Student: The target is an FeS cluster biogenesis domain-containing protein from a Candidatus Lokiarchaeota archaeon, and the binder is an antibody Fv.

Target: MSITLTKSAKTYIQEHRIDSLLLDVDTIQEGCTAIYSPNLTVISHSSNSYLGSDTKYAEIIERKNLKLYISNRFVDTFGPRNEFHLDLKGFFDKILTLTNIETKTKNICKV

Starting design: VH: QVQLVQSGGGVVQPGRSLKLSCLASGYSIEDSIFNWVKQRPGRGLEWIGRIIPRFDSTHYNQDFKDRFTISRDKSKNTLYLQMNSLRPEDTAVYYCARKEDGSLQDWGQGTLVTVSS VL: DIQMTQSPSTLSASVGDRVTITCKASENNDDYLSWYQQKPGKAPKLLIYGASSLQTGVPSRFSGSGSGTDFTLTISSLQPDDFATYYCGQNWYGSATFGQGTKVEVK

How does it sit?

Tutor: Every structure and effect here is computed, by comparing predicted interfaces, rather than measured. Numbering is sequential along each chain; H: and L: mark the antibody's heavy and light chains, and unprefixed residues are the target's.

CDR-H2 lies across Met1, Ala58, Glu59, Val75 and the Pro80 loop. Along a target helix, H:Arg50 hydrogen-bonds to Asn72, H:Ile33 rests on Val75 and Asp76, and L:Tyr93 of CDR-L3 covers Asn72 and Arg73. In CDR-H3, H:Lys99 pairs with Asp76, and H:Asp101 with Lys104 and Lys106.

Student: Suppose we introduce H:R50K, H:D101R and L:G94A. The first two alter those Asn72 and lysine contacts; the glycine grazes Asn72 and Asp76. What happens to binding?

Tutor: Predicted binding decreases sharply, and no reliable pose emerges. Arginine facing lysines plausibly causes repulsion, though the mutations cannot be separated.

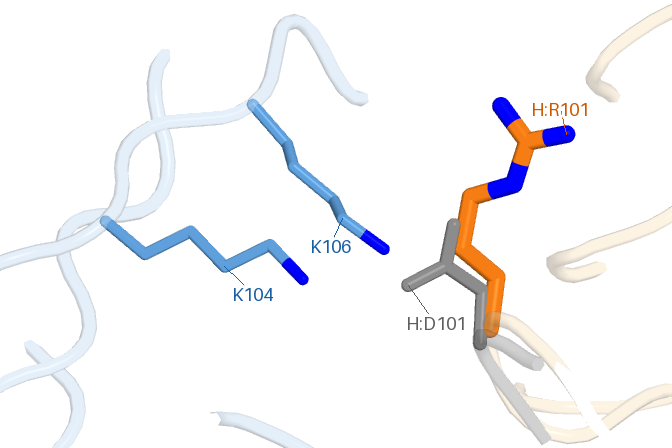
H:D101R overlaid on the earlier pose by Lys104 and Lys106, with the old side chain gray, the new orange and target residues blue. In every panel, a dashed line is a polar contact in that particular model; only those that persist from model to model count as bonds in the text.

Student: Predict complex formation with H:S32D, H:I52V and H:D101E. The serine brushes Pro80, the isoleucine contacts Ala58, Val75 and Pro80, and the aspartate meets the lysines.

Tutor: It is predicted to be strongly disfavoured, with no dependable pose. Valine may underfill that nonpolar patch.

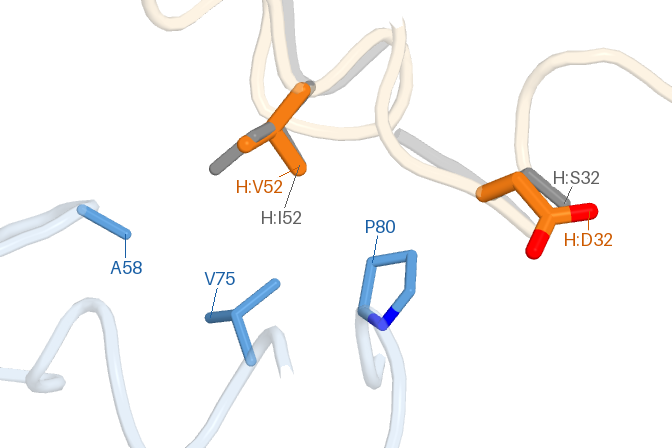
H:I52V and H:S32D near Ala58, Val75 and Pro80.

Student: How do H:R54K, H:S57G and L:A96V affect binding's favourability? H:Arg54 lies along Pro80, Arg81 and Asn82, bonding to Pro80's backbone; H:Ser57 bonds to Ala58's backbone; the alanine has no steady partner.

Tutor: Computed favourability goes far down, and the pose is uncertain. Glycine cannot offer the serine's side-chain bond, which may contribute.

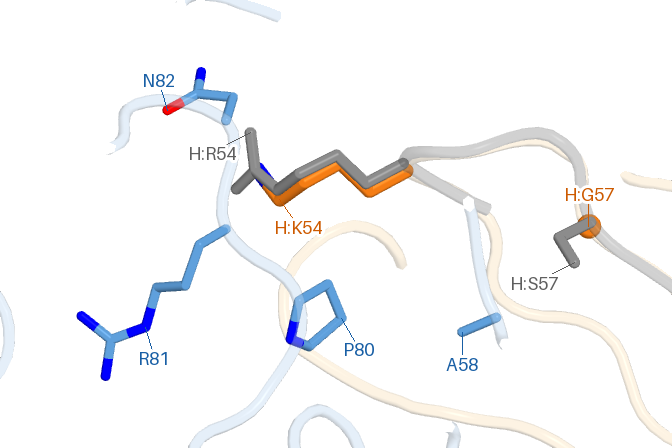
H:R54K and H:S57G near Ala58, Pro80, Arg81 and Asn82.

Student: True or false: H:I52N, on the nonpolar patch, with L:G94N, beside Asn72, would impair recognition?

Tutor: True, predicted recognition is badly impaired, leaving no trustworthy pose. An amide may suit that patch poorly, or the glycine's position may lack room.

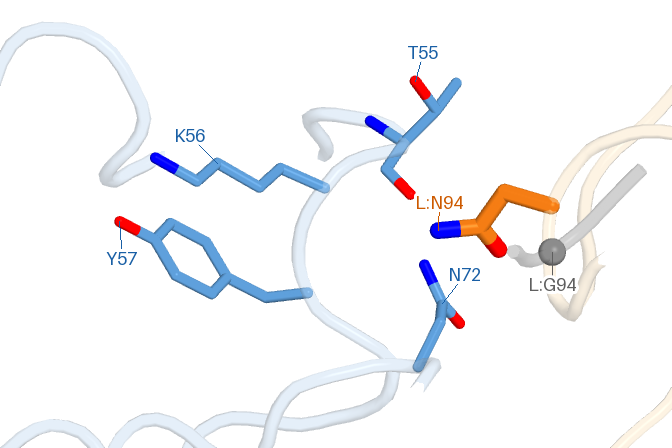
L:G94N overlaid on the earlier pose near Thr55, Lys56, Tyr57 and Asn72.

Student: Do L:D30T, L:Y49F and L:Y93D tighten or loosen the complex? Only L:Tyr93 has steady contacts, with Asn72 and Arg73.

Tutor: They tighten the modelled complex, and this design becomes the parent. L:Asp93 bonds to Asn72 through its own backbone, H:Asp101 settles against Lys106, and H:Phe55 leaves Val75. An acid may suit the neighbourhood of Arg73, but the credit is shared.

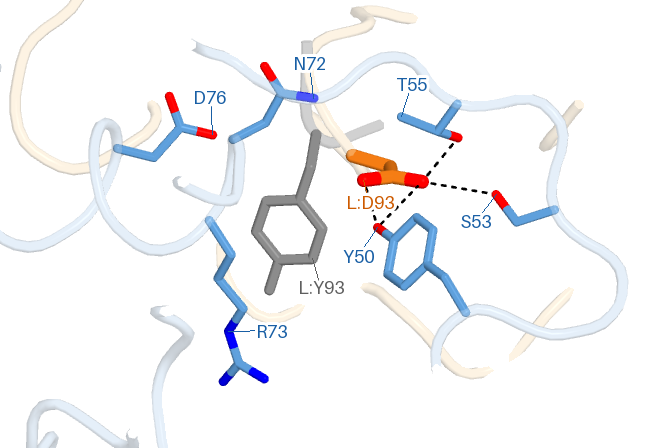
L:Y93D near Thr55, Asn72, Arg73 and Asp76.

Student: After H:I52L, H:F55M and H:S57T, is binding more or less avid? These CDR-H2 residues all contact Ala58, and H:Phe55 also covers Met1, Glu59 and Pro80.

Tutor: Much less avid, the prediction suggests. All three now meet Glu59 and lose Ala58, and the Pro80 packing at 52 and 55 goes. Shape seems to matter beyond greasiness.

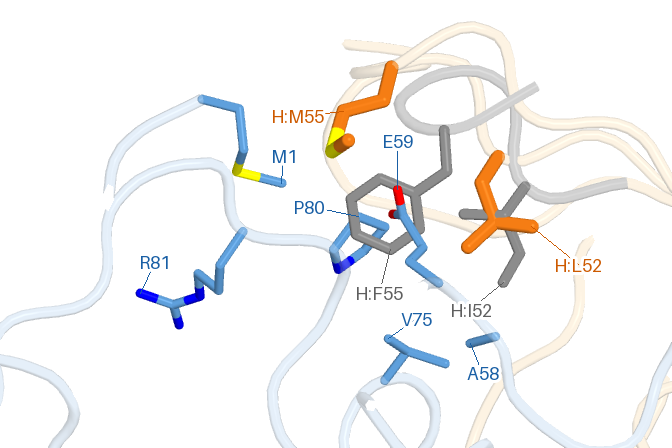
H:F55M and H:I52L near Met1, Ala58, Glu59 and Pro80.

Student: What happens with H:S32P, H:I52V and L:S52T? The heavy-chain residues border Pro80, and L:Ser52 in CDR-L2 bonds to Ile108's backbone.

Tutor: Predicted binding decreases. Valine only skims Ala58 and Val75, the other new residues lack steady contacts, and H:Arg54 loses its Pro80 bond. Valine again looks too short.

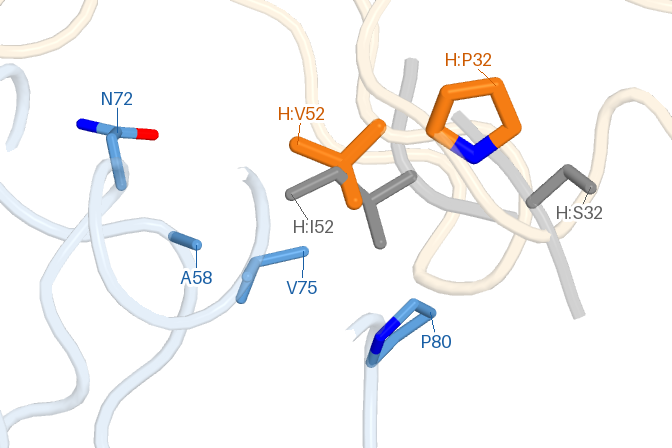
H:I52V and H:S32P near Ala58, Val75 and Pro80.

Student: Predict the outcome of L:Y32N, L:L54N and L:D93M. The tyrosine bonds to Thr77, the leucine grazes Val111, and the aspartate holds Asn72.

Tutor: Complex formation is predicted to be disfavoured. L:Asn32 loses Thr77, L:Asn54 brushes Lys110, and L:Met93 leans on Lys56 instead of Asn72. The lost hydrogen bonds are a likely cost.

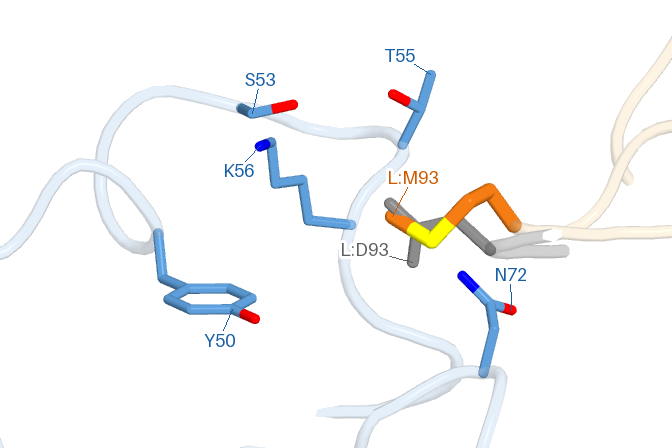
L:D93M near Thr55, Lys56 and Asn72.

Student: How is favourability affected by H:R54L and H:S57N, whose old residues bond to the backbones of Pro80 and Ala58?

Tutor: It goes up in the prediction, giving a new parent. Leucine gives up its bond but still lies along Pro80, Arg81 and Asn82, while asparagine keeps its bond and adds packing on Ala58. H:Phe55 slips off Pro80. Removing positive charge beside Arg81 may help, as may the snugger asparagine.

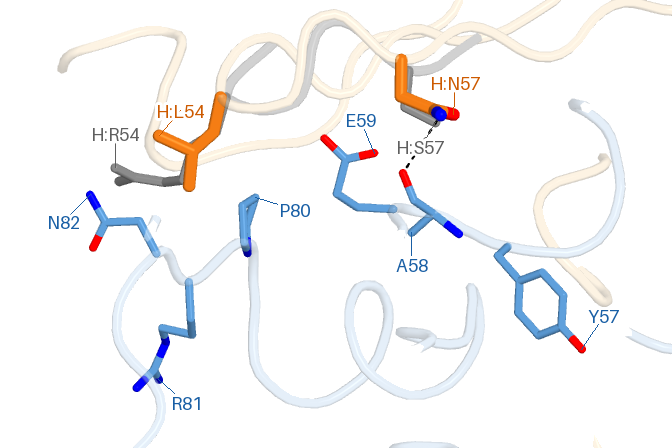
H:R54L and H:S57N near Ala58, Pro80, Arg81 and Asn82.

Student: True or false: H:N57E, L:N91Y and L:D93Y would impair recognition? H:Asn57 holds Ala58, L:Asn91 bonds to Asp76, and L:Asp93 now only brushes Lys56 and Asn72.

Tutor: True, and severely in the prediction. The antibody adopts another pose: H:Glu57 pairs with Lys104, L:Tyr91 lacks a partner, and L:Tyr93 occupies CDR-H2's former patch. Those contacts apparently cannot replace the original arrangement.

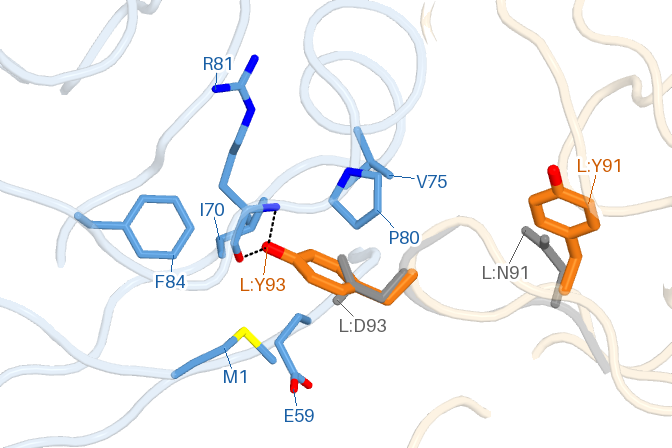
L:D93Y and L:N91Y near Met1, Val75, Pro80 and Arg81, with the old binder overlaid on the new pose.

Student: Do H:K99L, L:N91R and L:A96G tighten or loosen it? The lysine and asparagine both engage Asp76; the alanine has no steady contact.

Tutor: The modelled complex tightens, so this is now the parent. L:Arg91 takes over the salt bridge, with H:Leu99 packed against Asp76. H:Gly102 gains a backbone-to-backbone bond with Asp76, and L:Asp31 meets Arg73. Supplying the charge from the light chain may enclose Asp76 better.

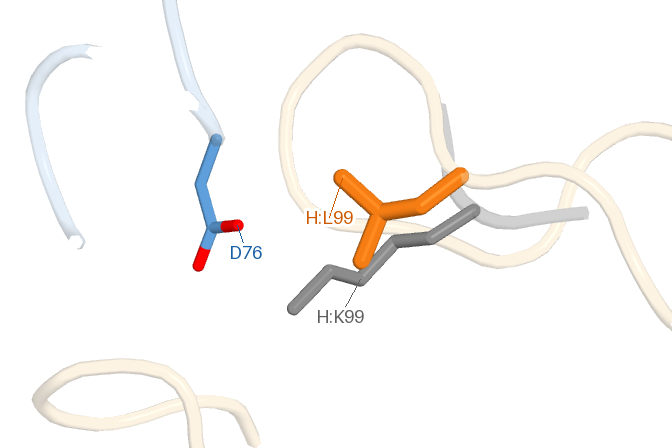
H:K99L beside Asp76.

Student: More or less avid after H:E100D, L:L54M and L:G94S? The glutamate and glycine skim Asp76, the glycine Asn72 too, and the leucine has no steady partner.

Tutor: Far less avid, by prediction. The new residues make little contact, while H:Asn57's packing on Ala58 and a bond from L:Asp93 to Asn72 disappear. Position 94 may need glycine's flexibility, but the contacts hardly explain so large a drop.

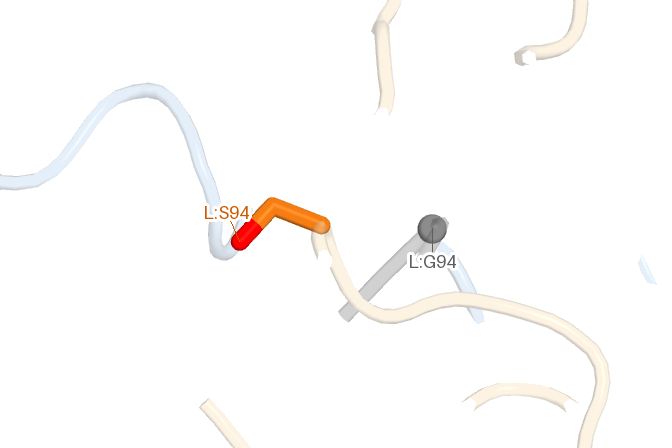
L:G94S, with the old binder overlaid on the new pose and no target residue close enough to draw.

Student: What happens with H:F34Y, H:L99K and L:D93Y? The phenylalanine has no steady contact, the leucine rests on Asp76, and the aspartate bonds to Asn72.

Tutor: Predicted binding falls steeply. Lysine regains its salt bridge, but L:Tyr93 merely rests on Asn72, H:Arg50 loses its bond there, and L:Arg91 comes close to Arg73. Crowded positive charges and the lost Asn72 bonds could both contribute.

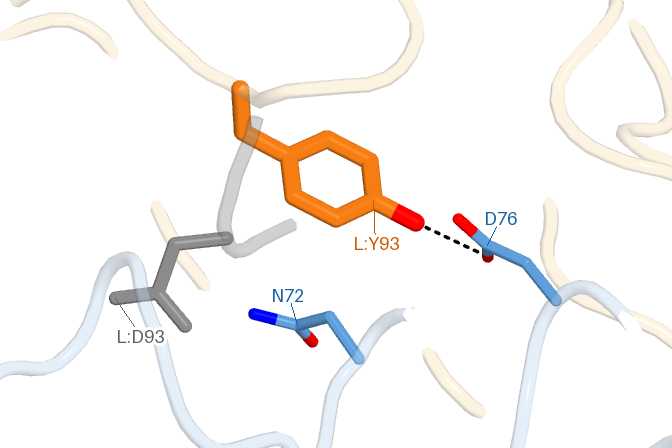
L:D93Y near Asn72 and Asp76, with the old binder overlaid on the new pose.

Student: Predict the outcome of H:F55R, H:D101E and L:S52V. The old residues cover the Met1 and Ala58 patch, pair with the lysines, and bond to Ile108, respectively.

Tutor: Complex formation is predicted to be heavily disfavoured. Arginine bonds to Glu59, Arg81 and Asn82, glutamate keeps the salt bridges, and valine rests on Ile108. However, positions 52, 55 and 57 of CDR-H2 all lose their Ala58 packing, which the polar gains apparently cannot repay.

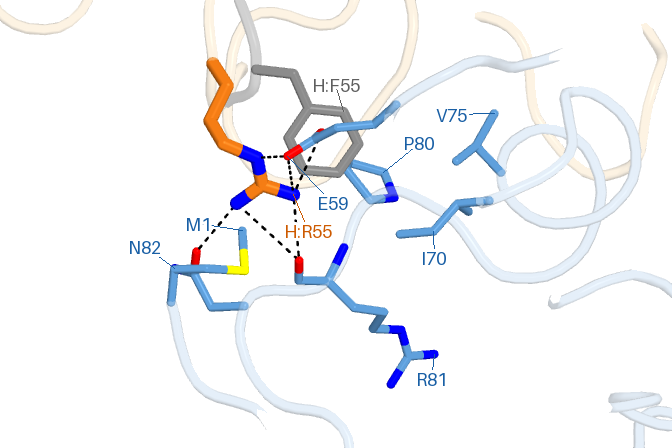
H:F55R near Met1, Glu59, Arg81 and Asn82.

Student: How is favourability affected by H:I33E, L:R91Y and L:D93S, whose old residues engage Val75, Asp76 and Asn72, respectively?

Tutor: Computed favourability goes down. Glutamate sits near Asp76, probably repelling it; tyrosine trades the salt bridge for packing; and serine only grazes Asn72 and Asp76.

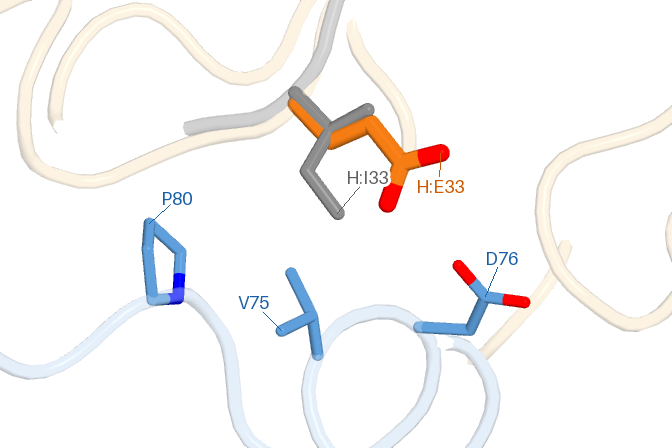
H:I33E near Val75, Asp76 and Pro80.

Student: True or false: H:H59K, H:E100N and L:D93T would impair recognition? The histidine lies on Lys56, the glutamate skims Asp76, and the aspartate holds Asn72.

Tutor: True, predicted recognition suffers greatly. The new residues make only glancing contacts, both L:Thr93 and H:Arg50 miss their Asn72 bonds, and Ala58 packing dwindles. Disturbing both regions probably explains it.

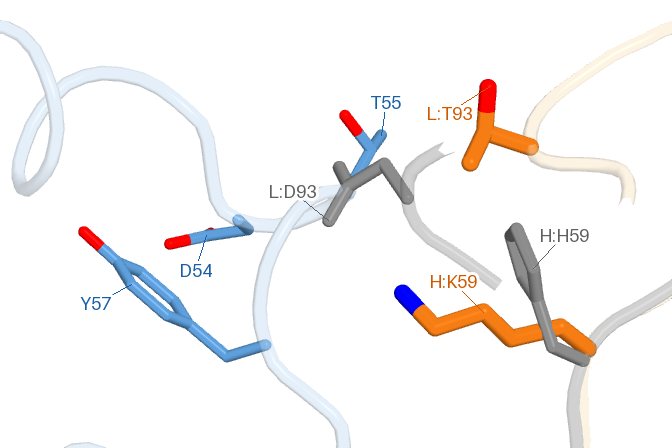
L:D93T and H:H59K near Asp54, Thr55 and Tyr57, with the old binder overlaid on the new pose.

Student: Do H:I33A, L:F49Y and L:R91Y tighten or loosen it? The isoleucine contacts Val75, the framework phenylalanine Lys106, and the arginine Asp76.

Tutor: Neither; the modelled complex is about as favourable, and the parent stays. Alanine skims Val75, L:Tyr49 loses Lys106, and L:Tyr91 rests on Asp76. L:Asp93 leaves Asn72, but its backbone and L:Gly94's bond to Asp76, and L:Trp92 meets Arg73, perhaps compensating. The earlier loss involving L:R91Y may therefore owe more to its companions.

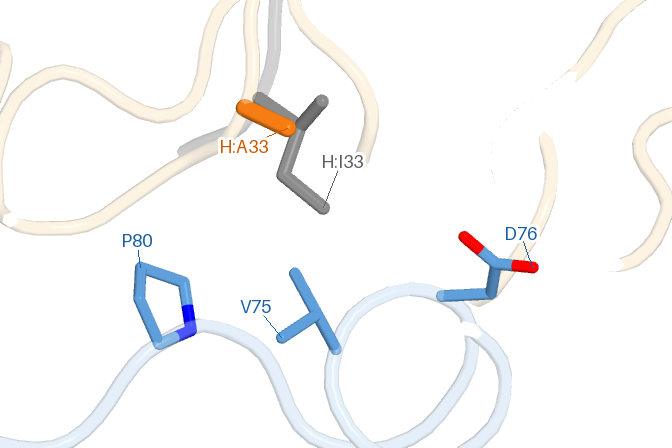
H:I33A near Val75, Asp76 and Pro80.

Student: Which design is best overall?

Tutor: The one carrying H:R54L, H:S57N, H:K99L, L:D30T, L:Y49F, L:N91R, L:Y93D and L:A96G. Its predicted binding is far better than the start's, with a confidently modelled interface.

Final design: VH: QVQLVQSGGGVVQPGRSLKLSCLASGYSIEDSIFNWVKQRPGRGLEWIGRIIPLFDNTHYNQDFKDRFTISRDKSKNTLYLQMNSLRPEDTAVYYCARLEDGSLQDWGQGTLVTVSS VL: DIQMTQSPSTLSASVGDRVTITCKASENNTDYLSWYQQKPGKAPKLLIFGASSLQTGVPSRFSGSGSGTDFTLTISSLQPDDFATYYCGQRWDGSGTFGQGTKVEVK

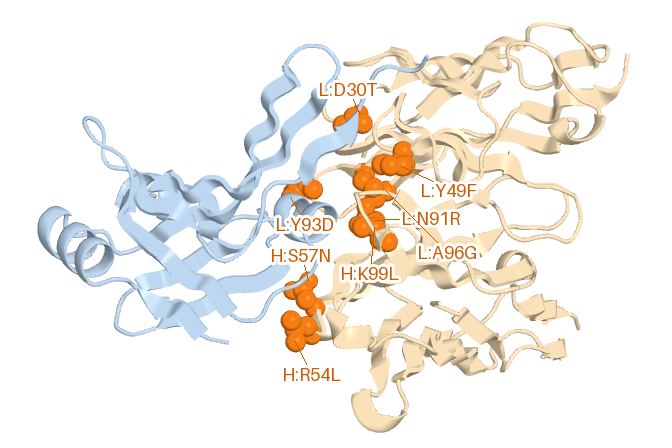
The final complex, with the target pale blue, the binder pale orange and side chains that differ from the start as orange spheres.

Student: What does this target want from a binder?

Tutor: The predictions favour nonpolar cover around Met1, Ala58 and Pro80 from H:Ile52, H:Leu54 and H:Phe55, with H:Asn57 bonding to Ala58's backbone. They favour surrounding Asp76 with H:Leu99, CDR-H3 backbone bonds and L:Arg91, although that salt bridge appears replaceable. Asn72 suits hydrogen bonds from H:Arg50 and L:Asp93, Arg73 the acidic L:Asp31, and Lys104 and Lys106 the acidic H:Asp101. L:Tyr32 and L:Ser52 add bonds to Thr77 and Ile108.

They disfavour placing like charges together, losing Ala58 packing, and replacing H:Ile52, L:Asp93 or L:Gly94. Since mutations always come in groups, each single-position preference remains an inference.